# Edits to an antibody Fv against an Acidobacteriota DUF433 domain-containing protein

Target sequence: MVELSLTQTTPLVQEADGTVRIPGSRVTLDTLVGAFQKGATAEQIQDSFPSISLRQIYGAIAYYLEHEAEVEAYLKMRRAEAETIRHEIESQQDTSGFKARIRARRAKLIRSP

Starting Fv, with heavy (HC) and light (LC) chains each numbered sequentially: VH: QVQLQESGPGLVAPSQSLSITCTVSGFSLTFAVINWVRQPPGKGLEWLGMILFQDRTAYNSALKSRLSISKDNSKSQVFLKMNSLHTDDTARYYCARTQFGALLYWGQGTTLTVSS VL: DIVLTQSPASLSASVGETVTITCRASGNIGTKLAWYQQKQGKSPQLLVYSASILADGVPSRFSGSGSGTQYSLKINSLQPEDFGSYYCQHYYSDVRTFGGGTKLEIK

Here is the predicted structure of the unmutated complex.
């Protein structure tokens, strides 16, 4: 007697740092949902990320569609986190020394008639 | 506003079990990574474990046989259970949420005293 | 498990001095290291993540550095509110560990 399995493992794993990804790959839920929201098909997504299977892509999209509010909240937090990190890196690196080096290099180029 | 608050029994006898609850607000537990950390009086911080997406857990290697972390997303609660308590389990117990990979949001902690 | 060795265990310094606390990992953790400050009777507070990125609201006199196995937290122009305990912690793997701590006392 052959019976259909009625359950499947969601093809998502969460890393200790909070990042959610496709198992066995570096493809994030962020990347996959972003492509889907821009109208990419599962096949087009796989063309861009050949290391993941169509089953994984469709499974992640299905999870997103079933849990849209929670995934959108997660993605919003991820975007805010990335923006905070970028801002803090830029403010730590934004010194008169860096700007002065750029001005000095430009000035040297201009003085070379 | 992200908040975490621990609650527990305060005083427990040796060999008994501990149950501490972390109640959270301002975020959903579904994708939150919640950690437990303790600090014995006058000592340093000790990471106990964490719970992640779909109830995946990881534990401090020395303590894992006595620890269990679970959660109830609908109640916004995370639970720490520890069996076979010793007097050296006396500590302040914190829950904390991962952000940026690190522990950004901390509860106030709750003190557990194990004494007979 | 990765062991973090923090030094010194205690340190006394005057207001205005610059101090440096170090953290050495028993294995390569890349930049997955955080620093925390804990004032007496309070919860720990995140100072630095990713080895060198200051958390929001942390004064610029704090700075973190290092990668691989060697990390430092530097406090320039020490202020009275900086006394307390400092801990490093890695998040390279699922099993996390803290350093043993450094108690900073103001003379």
């Amino acid at each position: 007697m052959v019976e259909l399995s009625l359950t499947q493992t969601t093809p998502l794993v969460q890393e200790a740092d909070g990042t959610v990804r496709i198992p066995g790959s570096r493809v994030t839920l962020d990347t996959l949902v972003g492509a889907f929201q821009k109208g990419a098909t599962a096949e087009q997504i796989q063309d861009s990320f050949p290391s993941i299977s169509l089953r994984q892509i469709y499974g992640a999209i299905a999870y997103y569609l079933e849990h849209e509010a929670e995934v959108e909240a997660y993605l919003k937090m991820r975007r805010a986190e990335a923006e905070t990190i970028r801002h803090e890196i830029e403010s730590q690196q934004d010194t008169s020394g860096f700007k002065a080096r750029i001005r000095a290099r430009r000035a040297k180029l201009i003085r070379s008639p | 506003q992200v908040q975490l608050q621990e609650s527990g029994p305060g005083l427990v006898a040796p060999s008994q079990s501990l149950s501490i609850t972390c109640t959270v607000s301002g975020f959903s537990l579904t994708f939150a990574v919640i950690n437990w950390v303790r600090q014995p009086p006058g000592k340093g911080l000790e990471w106990l474990g964490m719970i992640l997406f779909q109830d995946r857990t990881a534990y401090n290697s020395a303590l894992k046989s006595r620890l269990s972390i679970s959660k109830d997303n609908s109640k916004s609660q995370v639970f720490l259970k520890m069996n076979s308590l010793h007097t050296d389990d006396t500590a302040r117990y914190y829950c904390a949420r991962t952000q940026f990979g690190a522990l950004l949001y901390w509860g106030q902690g709750t003190t557990l005293t194990v004494s007979s | 498990d990765i062991v973090l060795t923090q030094s010194p265990a205690s340190l006394s310094a005057s207001v205005g001095e610059t101090v440096t606390i170090t953290c050495r990992a028993s294995g390569n953790i890349g930049t997955k290291l955080a620093w925390y400050q804990q004032k007496q009777g309070k919860s720990p507070q995140l100072l630095v993540y990713s080895a060198s990125i200051l958390a929001d609201g942390v004064p610029s006199r704090f700075s973190g550095s290092g990668s691989g196995t060697q990390y430092s937290l530097k406090i320039n122009s020490l202020q009275p509110e900086d006394f307390g305990s400092y801990y490093c912690q890695h998040y390279y793997s699922d099993v996390r560990t803290f350093g043993g701590g450094t108690k900073l006392e103001i003379k």

All structures and binding outcomes were computed, and none was measured.

## 1. HC Gln99

The predicted verdict on glycine in place of HC Gln99, in CDR-H3, was improved binding. Glutamine had only grazed target Met77 and Glu81, and glycine remained marginally in touch with Glu81. These contacts did not explain the gain, though a smaller, more flexible residue may have suited the loop. This mutant became the template.

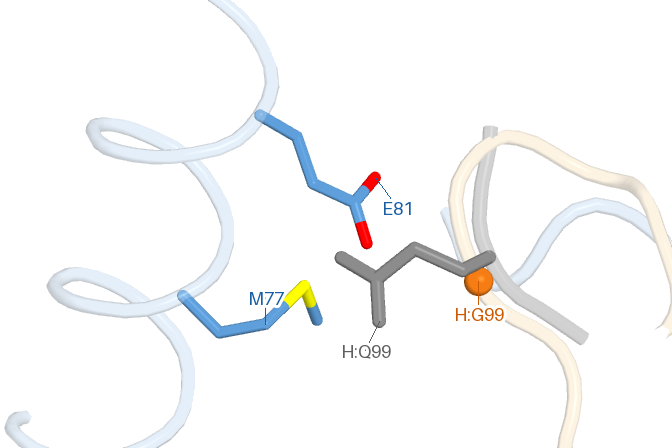
Glycine in place of HC Gln99 near target Met77 and Glu81, with the old side chain gray, the new residue orange and the target blue. Each close-up shows one of several predicted models, with close polar atoms joined by dashes; the text counts only contacts that most of the models share.

## 2. HC Phe31

With tyrosine in place of HC Phe31, in CDR-H1, predicted affinity fell sharply. Phenylalanine had nestled against target Val20, Tyr63, Glu70, Val71 and Tyr74, with a backbone hydrogen bond to Gln14. The mutant could not be placed reliably, suggesting that this largely hydrophobic pocket had no room for an added hydroxyl. The template was kept.

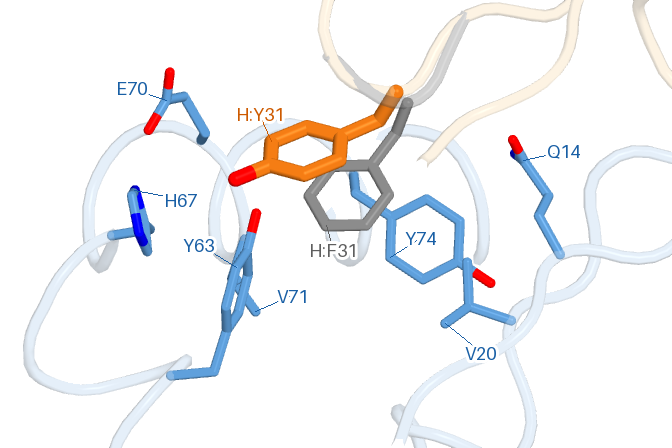
Tyrosine in place of HC Phe31, overlaid on the template's pose near target Val20, Tyr63, Val71 and Tyr74.

## 3. HC Thr30

According to the structural model, valine in place of HC Thr30, in CDR-H1, increased binding. Both residues rested against target Glu70. Valine has a methyl where threonine has a hydroxyl, and may have better matched the aliphatic stem of the glutamate. The edit was carried forward.

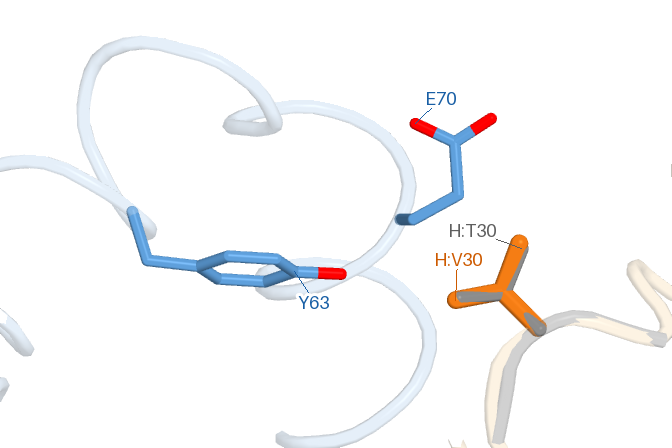
Valine in place of HC Thr30, with target Tyr63 and Glu70.

## 4. LC Tyr91

The computed verdict on arginine in place of LC Tyr91, in CDR-L3, was essentially unchanged binding. Tyrosine had made no consistent target contact. Arginine just reached target Asp17, but the opposite charges formed no salt bridge. The edit was not retained.

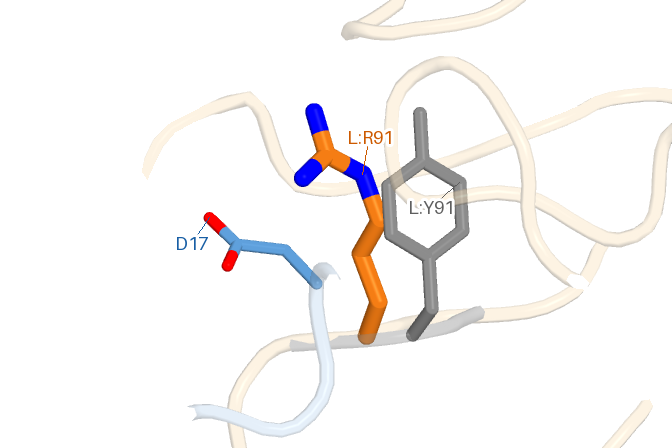
Arginine in place of LC Tyr91, with target Asp17.

## 5. LC Ser52

With arginine in place of LC Ser52, in CDR-L2, modelled affinity stayed about where it was. Serine had no stable contact in this template, and arginine only brushed target Gln92, so the longer side chain apparently found little to engage. Serine was kept.

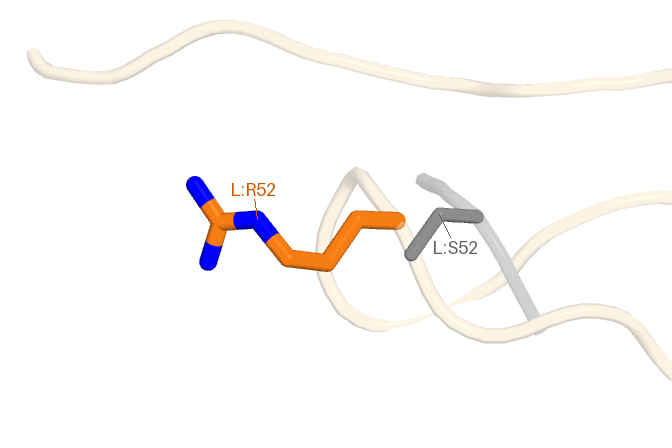
Arginine in place of LC Ser52, with no target residue near enough to draw.

## 6. HC Leu52

In the model, aspartate in place of HC Leu52, in CDR-H2, greatly decreased binding. Leucine had lain against target Gln14, whereas the mutant had no dependable binding orientation. Replacing a nonpolar surface with a short carboxylate, close to the acidic target Glu15, was plausibly costly. The template stood.

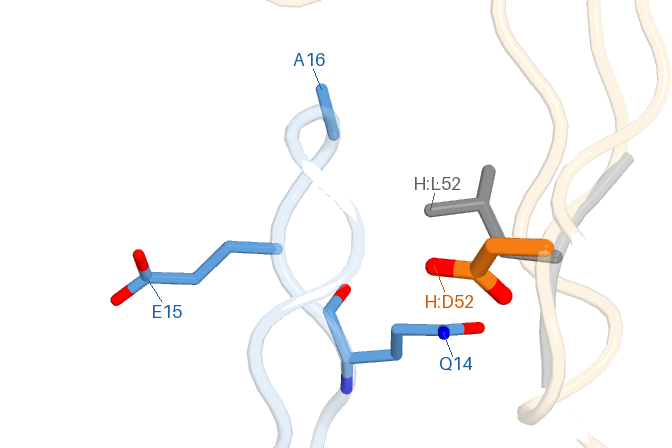
Aspartate in place of HC Leu52, overlaid on the template's pose near target Gln14, Glu15 and Ala16.

## 7. HC Phe31

The predicted verdict on leucine in place of HC Phe31 was much reduced binding. Leucine preserved the backbone bond to target Gln14 and the packing with Val71 and Tyr74, but lost Val20, Tyr63 and Glu70. Elsewhere, HC Gln54 lost a hydrogen bond to target Thr10, and target Ile85 exchanged HC Phe100 for LC Ile53 as a partner. Hydrophobicity alone seemed insufficient without a flat ring to fill the pocket. Phenylalanine stayed.

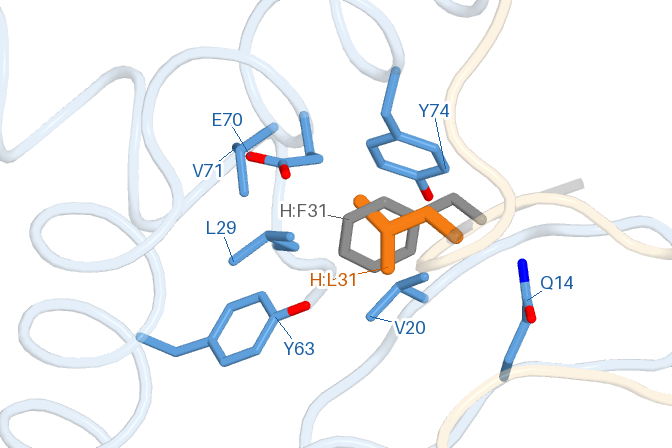
Leucine in place of HC Phe31, with target Gln14, Val20, Tyr63, Glu70, Val71 and Tyr74.

## 8. HC Phe31

With tyrosine in place of HC Phe31, now alongside HC Val30, predicted affinity again dropped steeply. No reliable complex replaced the one in which phenylalanine occupied the target pocket, so the neighboring valine apparently made the hydroxyl no easier to accommodate. The edit was discarded.

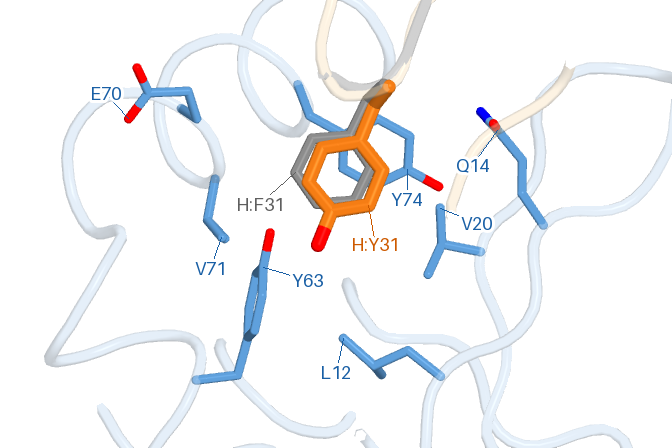
Tyrosine in place of HC Phe31, overlaid on the template's pose near target Leu12, Val20, Tyr63 and Tyr74.

## 9. LC Ile53 and LC Arg96

According to the model, arginine in place of LC Ile53 (CDR-L2), with glycine in place of LC Arg96 (CDR-L3), left binding largely unaffected. Isoleucine had skimmed target Ile85 and Glu88, while the new arginine packed against Ile85. Glycine gave up the packing with target Ala16 and the hydrogen bond to its backbone. Meanwhile, LC Lys32 formed a salt bridge with target Asp17, HC Phe31 reached target Leu29, and HC Leu52 met target Glu15. Gains and losses may have cancelled. Neither edit was kept.

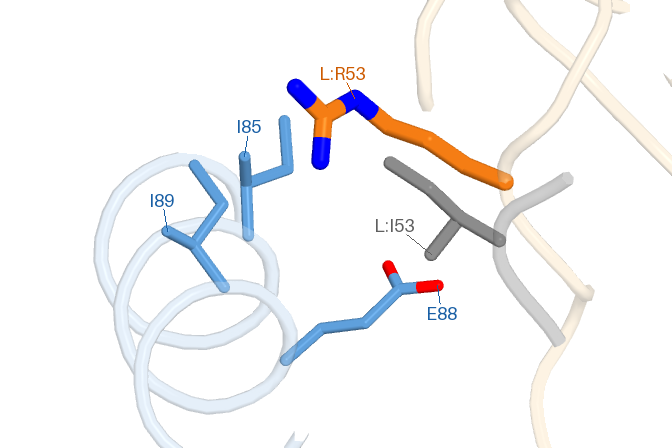
Arginine in place of LC Ile53, with target Ile85, Glu88 and Ile89.

## 10. HC Leu52

The modelled verdict on tryptophan in place of HC Leu52 was severely reduced binding. Where leucine had fitted against target Gln14, tryptophan yielded no trustworthy arrangement. Together with the aspartate mutant, this suggested a site suited to a medium-sized nonpolar residue, tolerating neither negative charge nor much more bulk. Leucine was retained.

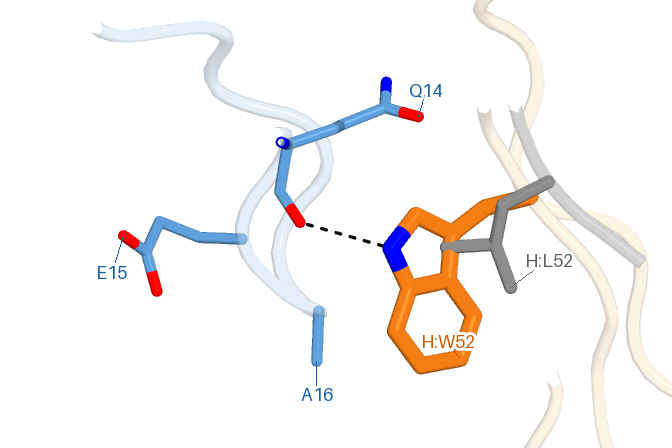
Tryptophan in place of HC Leu52, with target Gln14, Glu15 and Ala16.

## 11. HC Gly99

With lysine in place of HC Gly99, predicted affinity fell. Lysine turned glycine's glancing contact with target Glu81 into packing and a salt bridge, and LC Tyr49 and LC Asp56 gained hydrogen bonds to target Glu88. However, HC Phe100 lost its backbone hydrogen bond to target Glu81. As glycine had also outperformed glutamine, a long side chain here probably disturbed the seating of CDR-H3, outweighing the charge pair. Glycine remained.

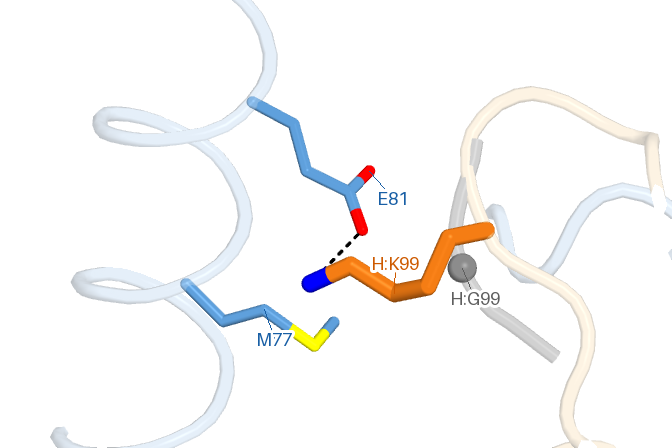
Lysine in place of HC Gly99, with target Met77 and Glu81.

## 12. HC Gly101 and LC Ile53

In the structural model, alanine in place of HC Gly101 (CDR-H3), with leucine in place of LC Ile53, increased binding. Alanine's methyl settled against target Asp17, which glycine had scarcely reached. Leucine packed against target Glu88 and Ile89, replacing isoleucine's faint contacts with Ile85 and Glu88, and LC Leu54 gained a backbone hydrogen bond to target Glu88. Both edits seemed to tighten the fit, though their contributions could not be separated. Both entered the template.

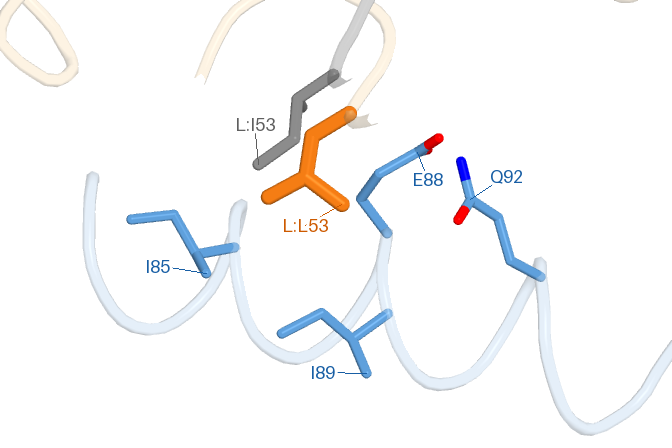
Leucine in place of LC Ile53, with target Ile85, Glu88, Ile89 and Gln92.

## 13. HC Phe31

The computed verdict on tyrosine in place of HC Phe31, in the updated template, was greatly reduced binding. The ring left the pocket around target Val20, Tyr63, Val71 and Tyr74, lost the backbone bond to Gln14, and lay against Thr10 instead. This displacement again suggested that the pocket excluded the hydroxyl. The template was unchanged.

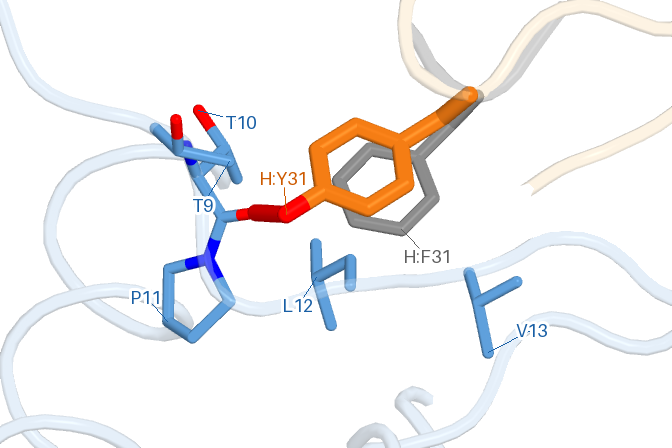
Tyrosine in place of HC Phe31 near target Thr9 to Val13, with the template overlaid on the mutant's pose.

## 14. HC Ala101 and LC Tyr49

With serine in place of HC Ala101 and phenylalanine in place of the framework residue LC Tyr49, expected affinity hardly moved. Serine still lay against target Asp17 and phenylalanine against target Ile85, while LC Leu54 added packing with target Glu88. Adding one hydroxyl and removing another appeared neutral in combination, perhaps because both contacts depended mainly on shape. Neither edit was adopted.

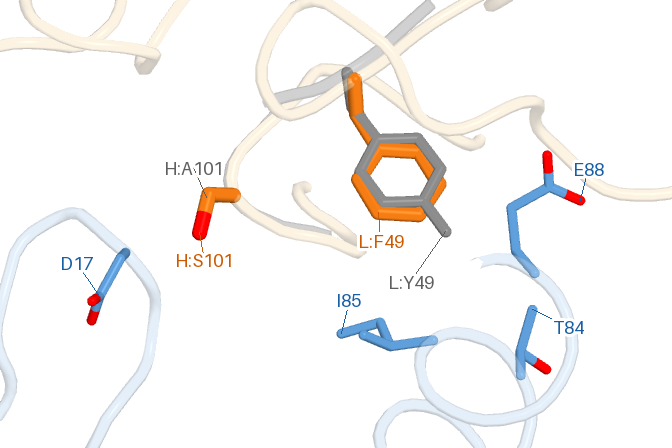
Serine in place of HC Ala101 and phenylalanine in place of LC Tyr49, with target Asp17, Thr84, Ile85 and Glu88.

## 15. HC Thr98

According to the model, serine in place of HC Thr98, in CDR-H3, strongly decreased binding. Threonine had only lightly touched target Ala16 and Asp17, and serine made no lasting contact. Further away, LC Tyr49 lost its packing with target Ile85, and LC Leu54 its backbone bond to target Glu88. The small local change hardly explained so large an effect, but threonine's methyl may have braced the loop and thereby positioned the LC. Threonine was kept.

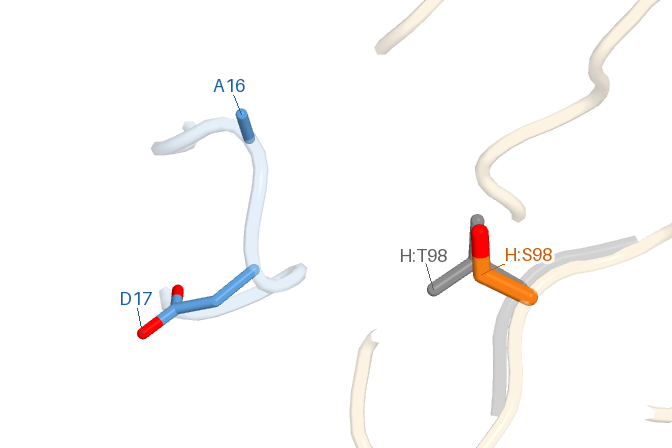
Serine in place of HC Thr98, with target Ala16 and Asp17.

## 16. HC Phe53 and LC Leu53

The predicted verdict on leucine in place of HC Phe53 (CDR-H2), with asparagine in place of LC Leu53, was much weaker binding. The HC leucine kept its packing and backbone bond with target Gln14, but exchanged Leu12 and Tyr63 for Val20. The LC asparagine held target Glu88 but lost Ile89. HC Phe31 additionally reached target Leu29. Each edit removed hydrophobic contact, so either or both could have been responsible. Neither was retained.

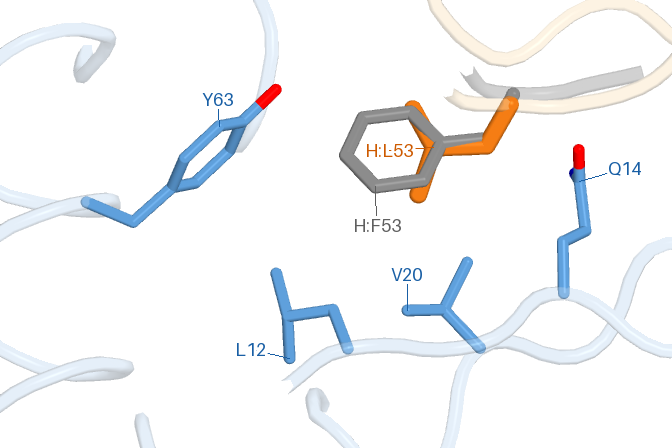
Leucine in place of HC Phe53, with target Leu12, Gln14, Val20 and Tyr63.

## Final design and target preferences

Mutant 12 was the best overall, combining HC Val30, HC Gly99, HC Ala101 and LC Leu53. Its interface was modelled with confidence, and its predicted binding far exceeded that of the starting Fv.

Final sequence: VH: QVQLQESGPGLVAPSQSLSITCTVSGFSLVFAVINWVRQPPGKGLEWLGMILFQDRTAYNSALKSRLSISKDNSKSQVFLKMNSLHTDDTARYYCARTGFAALLYWGQGTTLTVSS VL: DIVLTQSPASLSASVGETVTITCRASGNIGTKLAWYQQKQGKSPQLLVYSASLLADGVPSRFSGSGSGTQYSLKINSLQPEDFGSYYCQHYYSDVRTFGGGTKLEIK

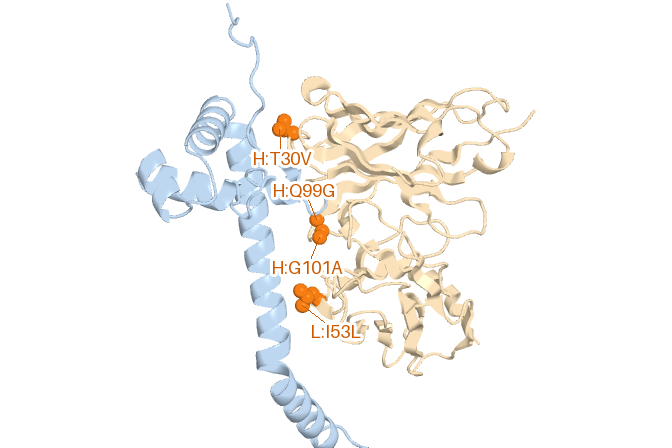
The final complex, with the target pale blue, the binder pale orange and side chains that differ from the start as orange spheres.

The predictions favored phenylalanine at HC 31, filling the pocket of target Val20, Tyr63, Glu70, Val71 and Tyr74, with valine beside it at HC 30. Target Gln14 was held by a medium-sized aliphatic residue at HC 52, a hydrogen bond from HC Arg56, and HC Phe53, whose ring also covered target Leu12 and Tyr63.

In CDR-H3, they favored threonine at 98, glycine at 99 and a small side chain at 101 against target Asp17. The target helix from Glu81 to Ile89 was met by largely nonpolar surfaces from HC Phe100, an aromatic ring at LC 49 and LC Leu53, although the preferences at HC 101, HC 53, LC 49 and LC 53 rested on paired edits.

The models argued against tyrosine or leucine at HC 31, aspartate or tryptophan at HC 52, serine at HC 98, long side chains at HC 99, and reducing hydrophobic contact at HC 53 and LC 53 together. Despite the target's acidic residues, no mutant that introduced arginine or lysine improved predicted binding, and close shape matching appeared to matter more than added charge.